Biochemist: Which surface does this nanobody cover on its target, a DUF3310 domain-containing protein from Kyanoviridae?

The target is: MRKYSEDEILKEISDYVDNTYGAHYSVGTVQTLDLIESVGDAQAFCRSNILKYASRYDKKGTARKDIVKIIHYGMLLLHFYDKHDGNY

The starting nanobody is: QVQLQESGGGLVQPGGSLRLSCAASGFTLSDHYMYWVRQAPGEGREWVSVIFPGTDTAYYADSVKGRFTIARDNVKNTLYLLMDSLKSDDTAVYYCAAAEDLFPENPSDIHWGQGTQVTVSS

Here is the predicted structure of the unmutated complex.
Amino acid sequence: MRKYSEDEILKEISDYVDNTYGAHYSVGTVQTLDLIESVGDAQAFCRSNILKYASRYDKKGTARKDIVKIIHYGMLLLHFYDKHDGNY
Amino acid sequence: QVQLQESGGGLVQPGGSLRLSCAASGFTLSDHYMYWVRQAPGEGREWVSVIFPGTDTAYYADSVKGRFTIARDNVKNTLYLLMDSLKSDDTAVYYCAAAEDLFPENPSDIHWGQGTQVTVSS
């Protein structure tokens, strides 16, 4: 076990990503994100949402939920960076 | 109490136009992603359009691009869908929806209206 629980947090984030899929489908999240990517804005979109939740998490009473959203958008940002700019 | 109420549906001939309205109460529209989603008889829900919080940035499904316009009036706290060049394939119940994030965590994080029927028939 890692001192700062990184392995346990990674499992929780994996479960979060898996469990939110159905809600995403109902409002066209994937279709919207594909369109954002098609105009070259996917990294900026992810960055903007990271900034949104980082600036508010300790002010809204939803801190844990907001921190999880920061991590999720960070994962998406890495995906789009690797796809567009990275050597992965 | 969060509520969304659609109106403006009806029967229209092919090539015609309609304006749908979605009046919101219990929350501020400009803080939310606002959506139009439609459901044709015997089919699943189809995403139509989204307008982003705080801006007029909007995206459209390919099937409606160039014909439909999503718009928001923050003073009236009302969402609109302006539909032009309507086709028989546009016949559906149209729902407006709201979420604080493009990735809602749960179905309960999405607020849905009750729907308004649009019928395009000659």
């Amino acid at each position: 076990m890692r001192k700062y629980s990184e392995d346990e947090i990674l499992k929780e984030i994996s479960d979060y990503v898996d469990n939110t899929y159905g809600a995403h489908y109902s409002v066209g999240t994937v279709q919207t994100l594909d369109l954002i990517e098609s105009v070259g804005d996917a990294q900026a979109f992810c960055r903007s949402n990271i900034l949104k939740y980082a600036s508010r998490y300790d002010k809204k009473g939803t801190a844990r939920k907001d921190i999880v959203k920061i991590i999720h958008y960070g994962m998406l940002l890495l995906h789009f960076y690797d796809k567009h700019d990275g050597n992965y | 109490q969060v509520q969304l109420q659609e109106s403006g549906g009806g029967l229209v001939q092919p090539g015609g136009s309609l304006r749908l309205s979605c009046a919101a109460s219990g929350f501020t529209l400009s803080d939310h992603y606002m959506y139009w989603v439609r459901q044709a008889p015997g089919e699943g829900r189809e995403w139509v359009s989204v307008i982003f919080p705080g801006t007029d940035t909007a995206y459209y499904a390919d099937s409606v691009k160039g014909r439909f316009t999503i718009a928001r009036d923050n003073v009236k706290n009302t969402l609109y869908l302006l539909m032009d060049s309507l086709k028989s394939d546009d016949t559906a119940v149209y729902y407006c929806a709201a979420a604080e994030d493009l990735f809602p965590e749960n179905p309960s994080d999405i607020h849905w209206g009750q729907g308004t029927q649009v019928t395009v028939s000659s």

Structural biologist: It covers several helices and the target loop around Val27, numbering each chain sequentially. CDR3 lies against the helices, with CDR2 alongside and framework residues around the loop. All structures and outcomes here are computed, so real binding may differ.

Biochemist: What about mutating the binder's aspartate 101 to glutamate and proline 104 to phenylalanine?

Structural biologist: Asp101 bonds with target Tyr53, Tyr73 and Lys69; Pro104 meets target Ala23, His24 and Val27. Predicted binding is essentially unchanged, so the starting design stays. Glu101 pairs with target Lys52 and Arg56 instead of Lys69, perhaps an even trade.

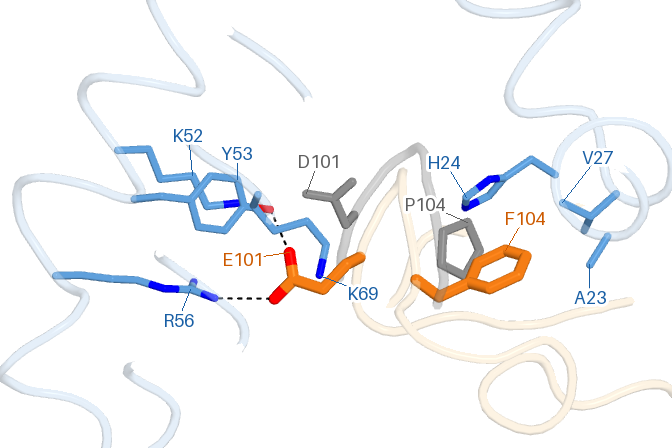
Aspartate 101 to glutamate and proline 104 to phenylalanine (old gray, new orange), with target His24, Lys52 and Arg56 (blue). Each close-up shows one of several predicted models, with close polar atoms joined by dashes; the discussion ignores those that don't recur across predictions.

Biochemist: And alanine 99 to glutamine with asparagine 106 to tyrosine?

Structural biologist: Ala99 has no stable partner, and Asn106 grazes target Ala23. The pair is computed to be favorable and carries forward. Tyr106 and binder Glu105 gain hydrogen bonds to target Asn19, which may anchor CDR3.

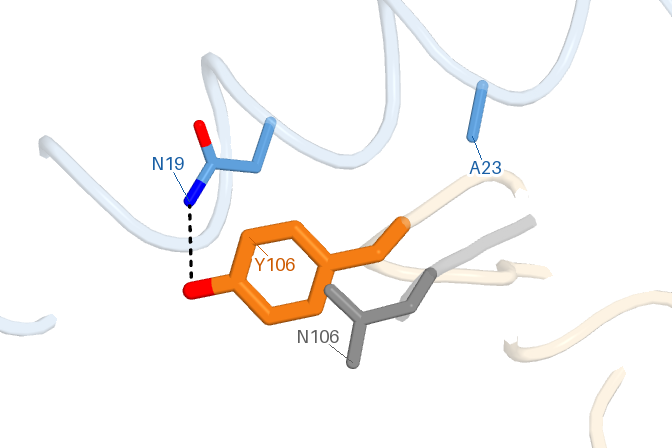
Asparagine 106 to tyrosine, with target Asn19 and Ala23.

Biochemist: Valine 50 to serine with leucine 102 to valine?

Structural biologist: Both touch target Thr32, and Leu102 also meets Thr29, Leu33 and Phe45 there. This candidate is a much poorer predicted binder than the best design so far. Ser50 loses contact and Val102 keeps only Phe45, probably leaving a hydrophobic patch underfilled.

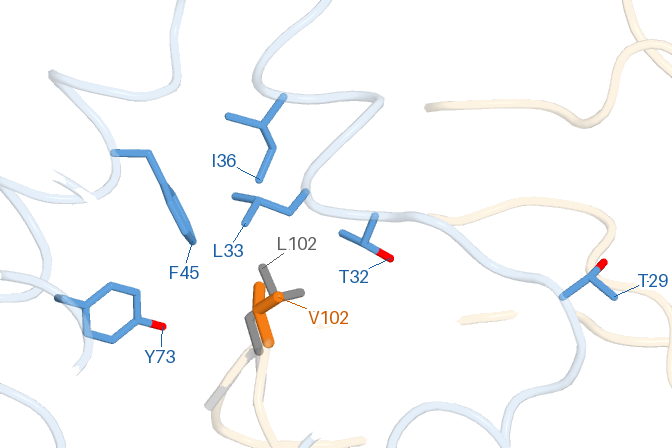
Leucine 102 to valine, with target Thr29, Leu33 and Phe45.

Biochemist: How does proline 104 to serine fare?

Structural biologist: Pro104 rests on target Ala23. The serine version is a better predicted binder and is kept. Ser104 only skims the target, but binder Gln99 gains a hydrogen bond to target Thr29, so removing proline's rigid ring may let CDR3 settle.

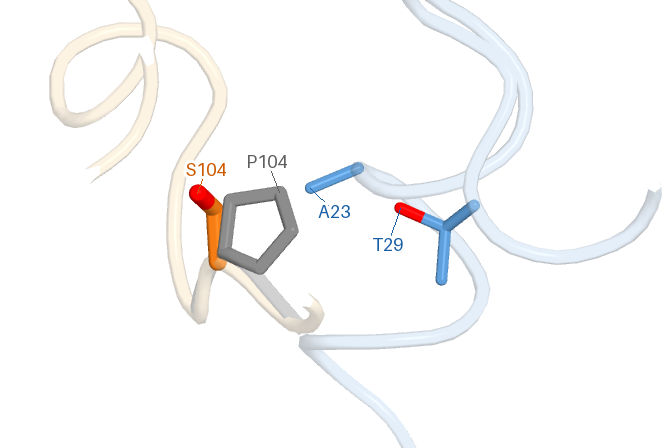
Proline 104 to serine, with target Ala23 and Thr29.

Biochemist: Leucine 102 to glutamine with isoleucine 110 to phenylalanine?

Structural biologist: Leu102 occupies the target's Phe45 patch, and Ile110 touches target Val27. The pair is computed to be strongly unfavorable. No reliable binding arrangement emerges, though burying a polar amide is a plausible cost.

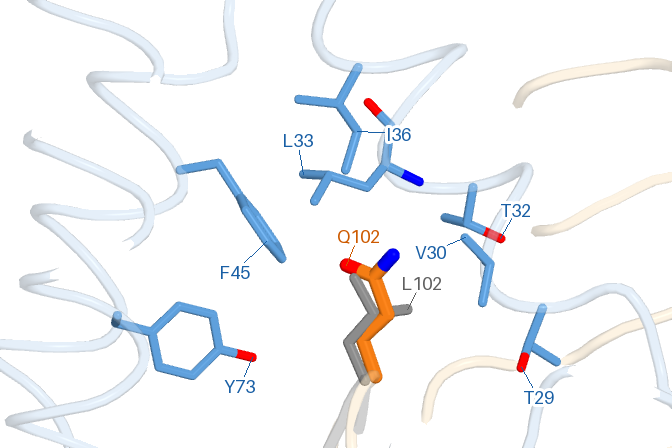
Leucine 102 to glutamine, with target Leu33 and Phe45.

Biochemist: What about glutamine 99 to arginine?

Structural biologist: Gln99 hydrogen-bonds to target Thr29. Arginine makes a far poorer predicted binder. It keeps that bond and adds others to the target backbone at Tyr25 and Val27. Binder Val50 and Trp112 lose contacts, however, so its bulk may displace the nanobody.

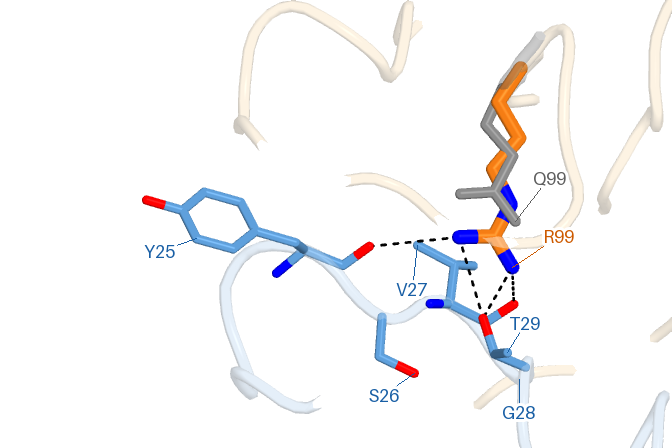
Glutamine 99 to arginine, with target Tyr25, Val27 and Thr29.

Biochemist: Phenylalanine 52 to serine with serine 104 to glutamine?

Structural biologist: Phe52, in CDR2, covers target Thr32, Ile36 and Phe45, while Ser104 makes only glancing contact. The combination is computed to be unfavorable. Gln104 stays peripheral and Ser52 has no lasting partner, suggesting lost hydrophobic packing is the cost.

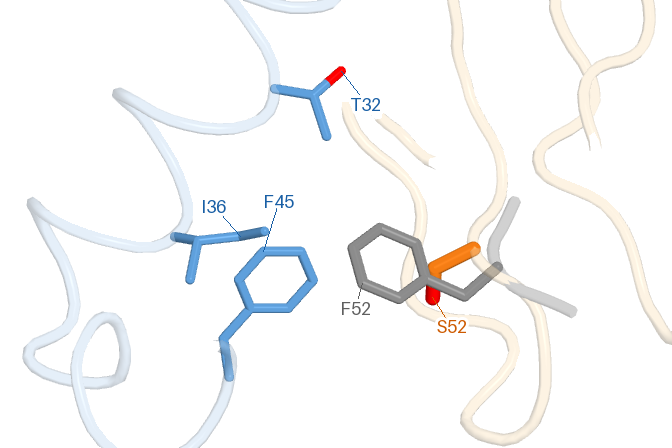
Phenylalanine 52 to serine, with target Thr32, Ile36 and Phe45.

Biochemist: And aspartate 101 to leucine with leucine 102 to glutamate?

Structural biologist: Asp101 bonds with the target's Tyr53, Tyr73 and Lys69, and Leu102 fills its hydrophobic patch. This is a much poorer predicted binder, with no dependable placement on the target. Each new side chain probably has the wrong polarity for its site.

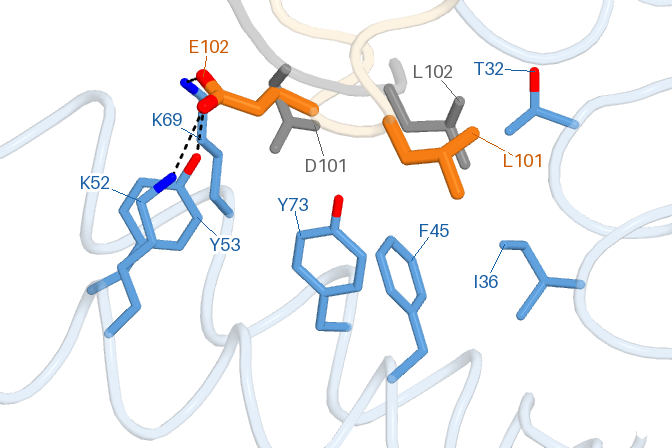
Aspartate 101 to leucine and leucine 102 to glutamate, with target Phe45, Tyr53 and Lys69.

Biochemist: Glutamate 105 to isoleucine?

Structural biologist: Glu105 lies against target Tyr16 and hydrogen-bonds to target Asn19. The mutation is computed to be highly unfavorable. Ile105 retains only Tyr16, suggesting that the polar link matters.

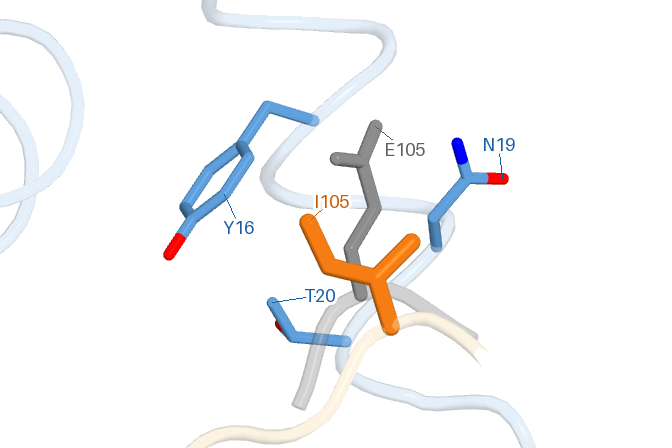
Glutamate 105 to isoleucine, with target Tyr16 and Asn19.

Biochemist: What happens with tyrosine 35 to glycine and phenylalanine 103 to isoleucine?

Structural biologist: Tyr35, in CDR1, covers target Val27 and Gly28; Phe103 meets target Thr20, Thr29, His72, Tyr73 and Leu76. The result is a far poorer predicted binder. Ile103 keeps the last three, Gly35 loses contact, and framework contacts rearrange. Losing either ring could be responsible.

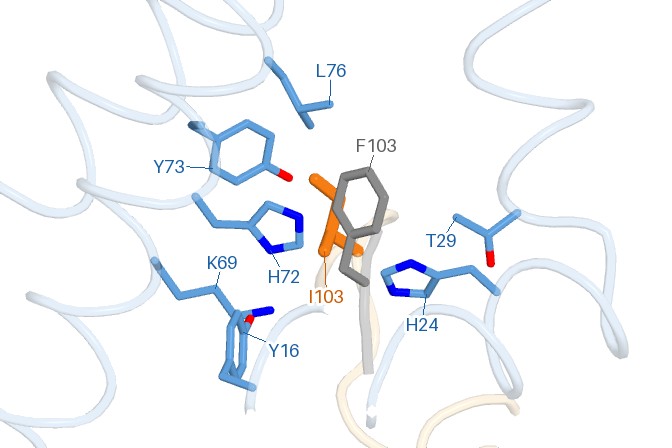
Phenylalanine 103 to isoleucine, with target His72, Tyr73 and Leu76.

Biochemist: Tyrosine 35 to valine with isoleucine 110 to histidine?

Structural biologist: Both original residues touch target Val27. Replacing them is computed to be very unfavorable. Val35 makes no stable contact and His110 meets target Tyr25 instead, probably loosening the enclosure around Val27.

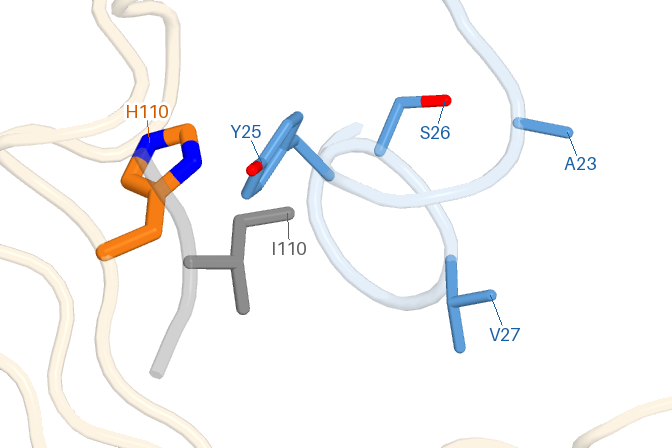
Isoleucine 110 to histidine, with target Tyr25 and Val27.

Biochemist: And tyrosine 33 to isoleucine?

Structural biologist: Tyr33, in CDR1, leans on target Phe45. This candidate is a poorer predicted binder. Ile33 loses that contact, perhaps because it lacks the ring's reach.

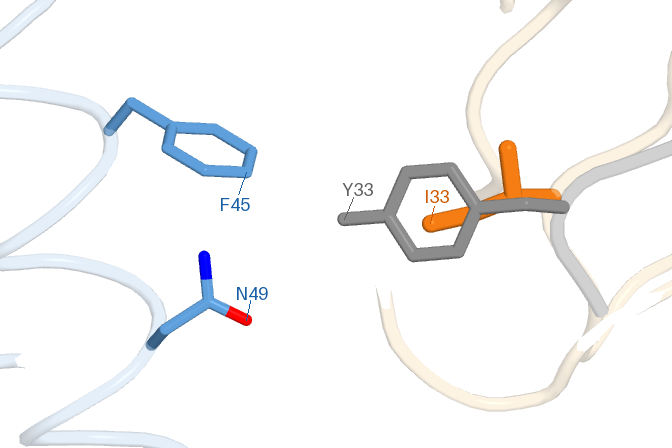
Tyrosine 33 to isoleucine, with target Phe45 and Asn49.

Biochemist: Serine 104 to proline with tyrosine 106 to asparagine?

Structural biologist: Ser104 and Tyr106 both brush target Asn19 and Ala23. Restoring the starting residues is computed to be strongly unfavorable. Asn106 has no steady partner, and binder Gln99 loses its bond to target Thr29, consistent with proline constraining the loop.

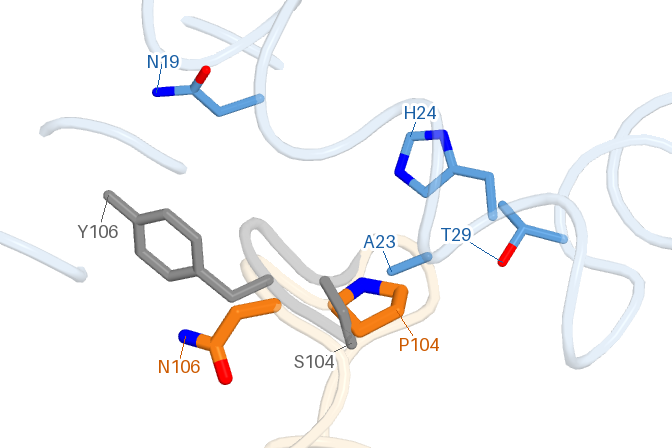
Serine 104 to proline and tyrosine 106 to asparagine, with target Asn19, Ala23 and Thr29.

Biochemist: What about tyrosine 106 to asparagine alone?

Structural biologist: Tyr106 makes those same light contacts. Asparagine gives a poorer predicted binder, though by less than the double reversal. Asn106 again lacks a partner, so tyrosine seems to contribute in its own right, more than its sparse contacts explain.

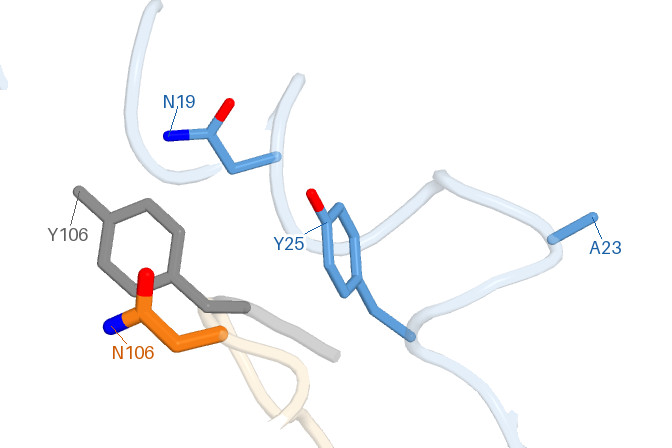
Tyrosine 106 to asparagine, with target Asn19, Ala23 and Tyr25.

Biochemist: Phenylalanine 52 to leucine with aspartate 56 to alanine?

Structural biologist: Phe52 covers target Thr32, Ile36 and Phe45, while binder Asp56 has no stable contact. The pair is computed to be favorable and gives the best design so far. Leu52 only grazes Thr32 and Ile36, and Ala56 remains unengaged. The contacts don't explain the gain, and neither mutation can be credited alone.

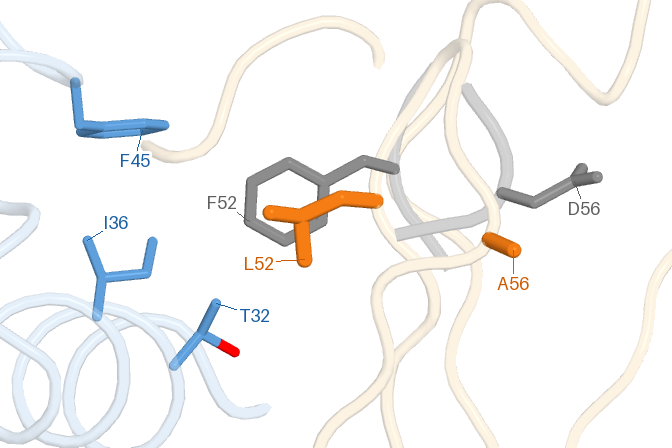
Phenylalanine 52 to leucine and aspartate 56 to alanine, with target Thr32, Ile36 and Phe45.

Biochemist: And leucine 102 to tryptophan with proline 107 to tryptophan?

Structural biologist: Leu102 sits in the target's Phe45 patch, and Pro107 touches target His24. This is a far poorer predicted binder. Its position on the target is uncertain; the large rings may simply not fit.

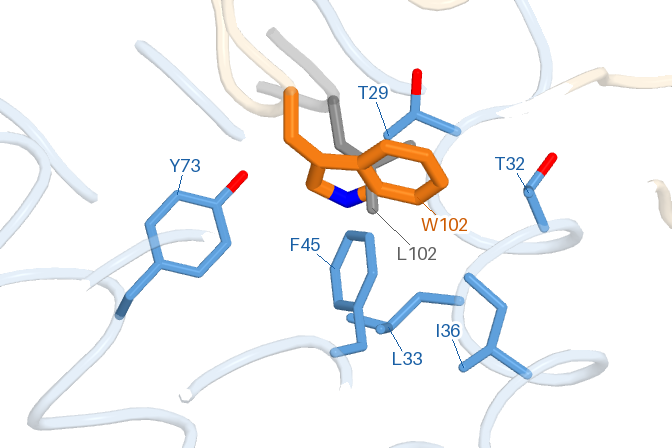
Leucine 102 to tryptophan, with target Thr32, Leu33 and Phe45.

Biochemist: Glutamine 99 to arginine with glutamate 100 to proline?

Structural biologist: Gln99 bonds to target Thr29, and Glu100 forms a salt bridge with target Arg56. The combination is computed to be highly unfavorable. Arg99 keeps its bond, while Pro100 loses the bridge. Arginine alone is already costly, so proline's share is unclear.

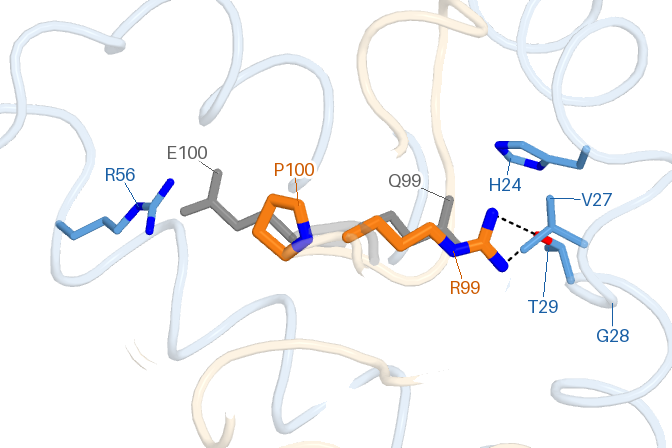
Glutamine 99 to arginine and glutamate 100 to proline, with target Thr29 and Arg56.

Biochemist: Which design comes out best overall?

Structural biologist: The one combining phenylalanine 52 to leucine, aspartate 56 to alanine, alanine 99 to glutamine, proline 104 to serine and asparagine 106 to tyrosine. It is a far better predicted binder than the start, with a confidently modelled interface.

Its sequence is: QVQLQESGGGLVQPGGSLRLSCAASGFTLSDHYMYWVRQAPGEGREWVSVILPGTATAYYADSVKGRFTIARDNVKNTLYLLMDSLKSDDTAVYYCAAQEDLFSEYPSDIHWGQGTQVTVSS

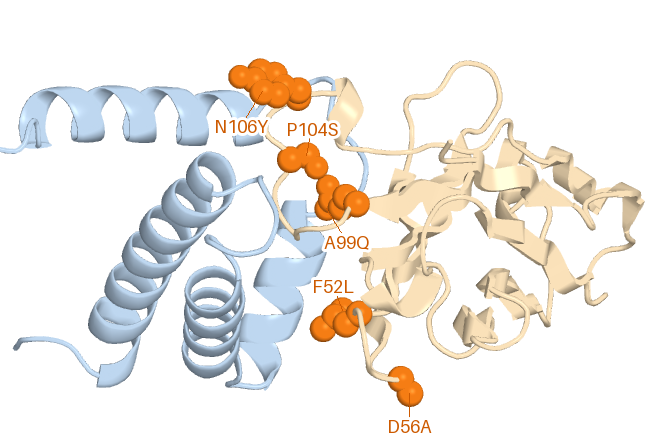
The final complex, with the target pale blue, the binder pale orange and the mutated side chains as orange spheres.

Biochemist: So what does this target want from a binder?

Structural biologist: The predictions favor a hydrophobic CDR3 center, with Leu102 against target Leu33 and Phe45, and Phe103 against target His72, Tyr73 and Leu76. Around it, the binder's polar Gln99, Glu100, Asp101 and Glu105 meet target Thr29, Arg56, Tyr53 and Asn19, respectively. Binder Tyr35, Ile110 and framework residues enclose target Val27, while Tyr33 offers a ring to target Phe45. Serine at binder position 104 and tyrosine at 106 are favored, as is Leu52 together with Ala56.

The predictions argue against arginine at 99, proline at 104, isoleucine at 33 or 105, shrinking Tyr35, and changing Leu102's size or polarity, though the last two lessons rest on paired mutations.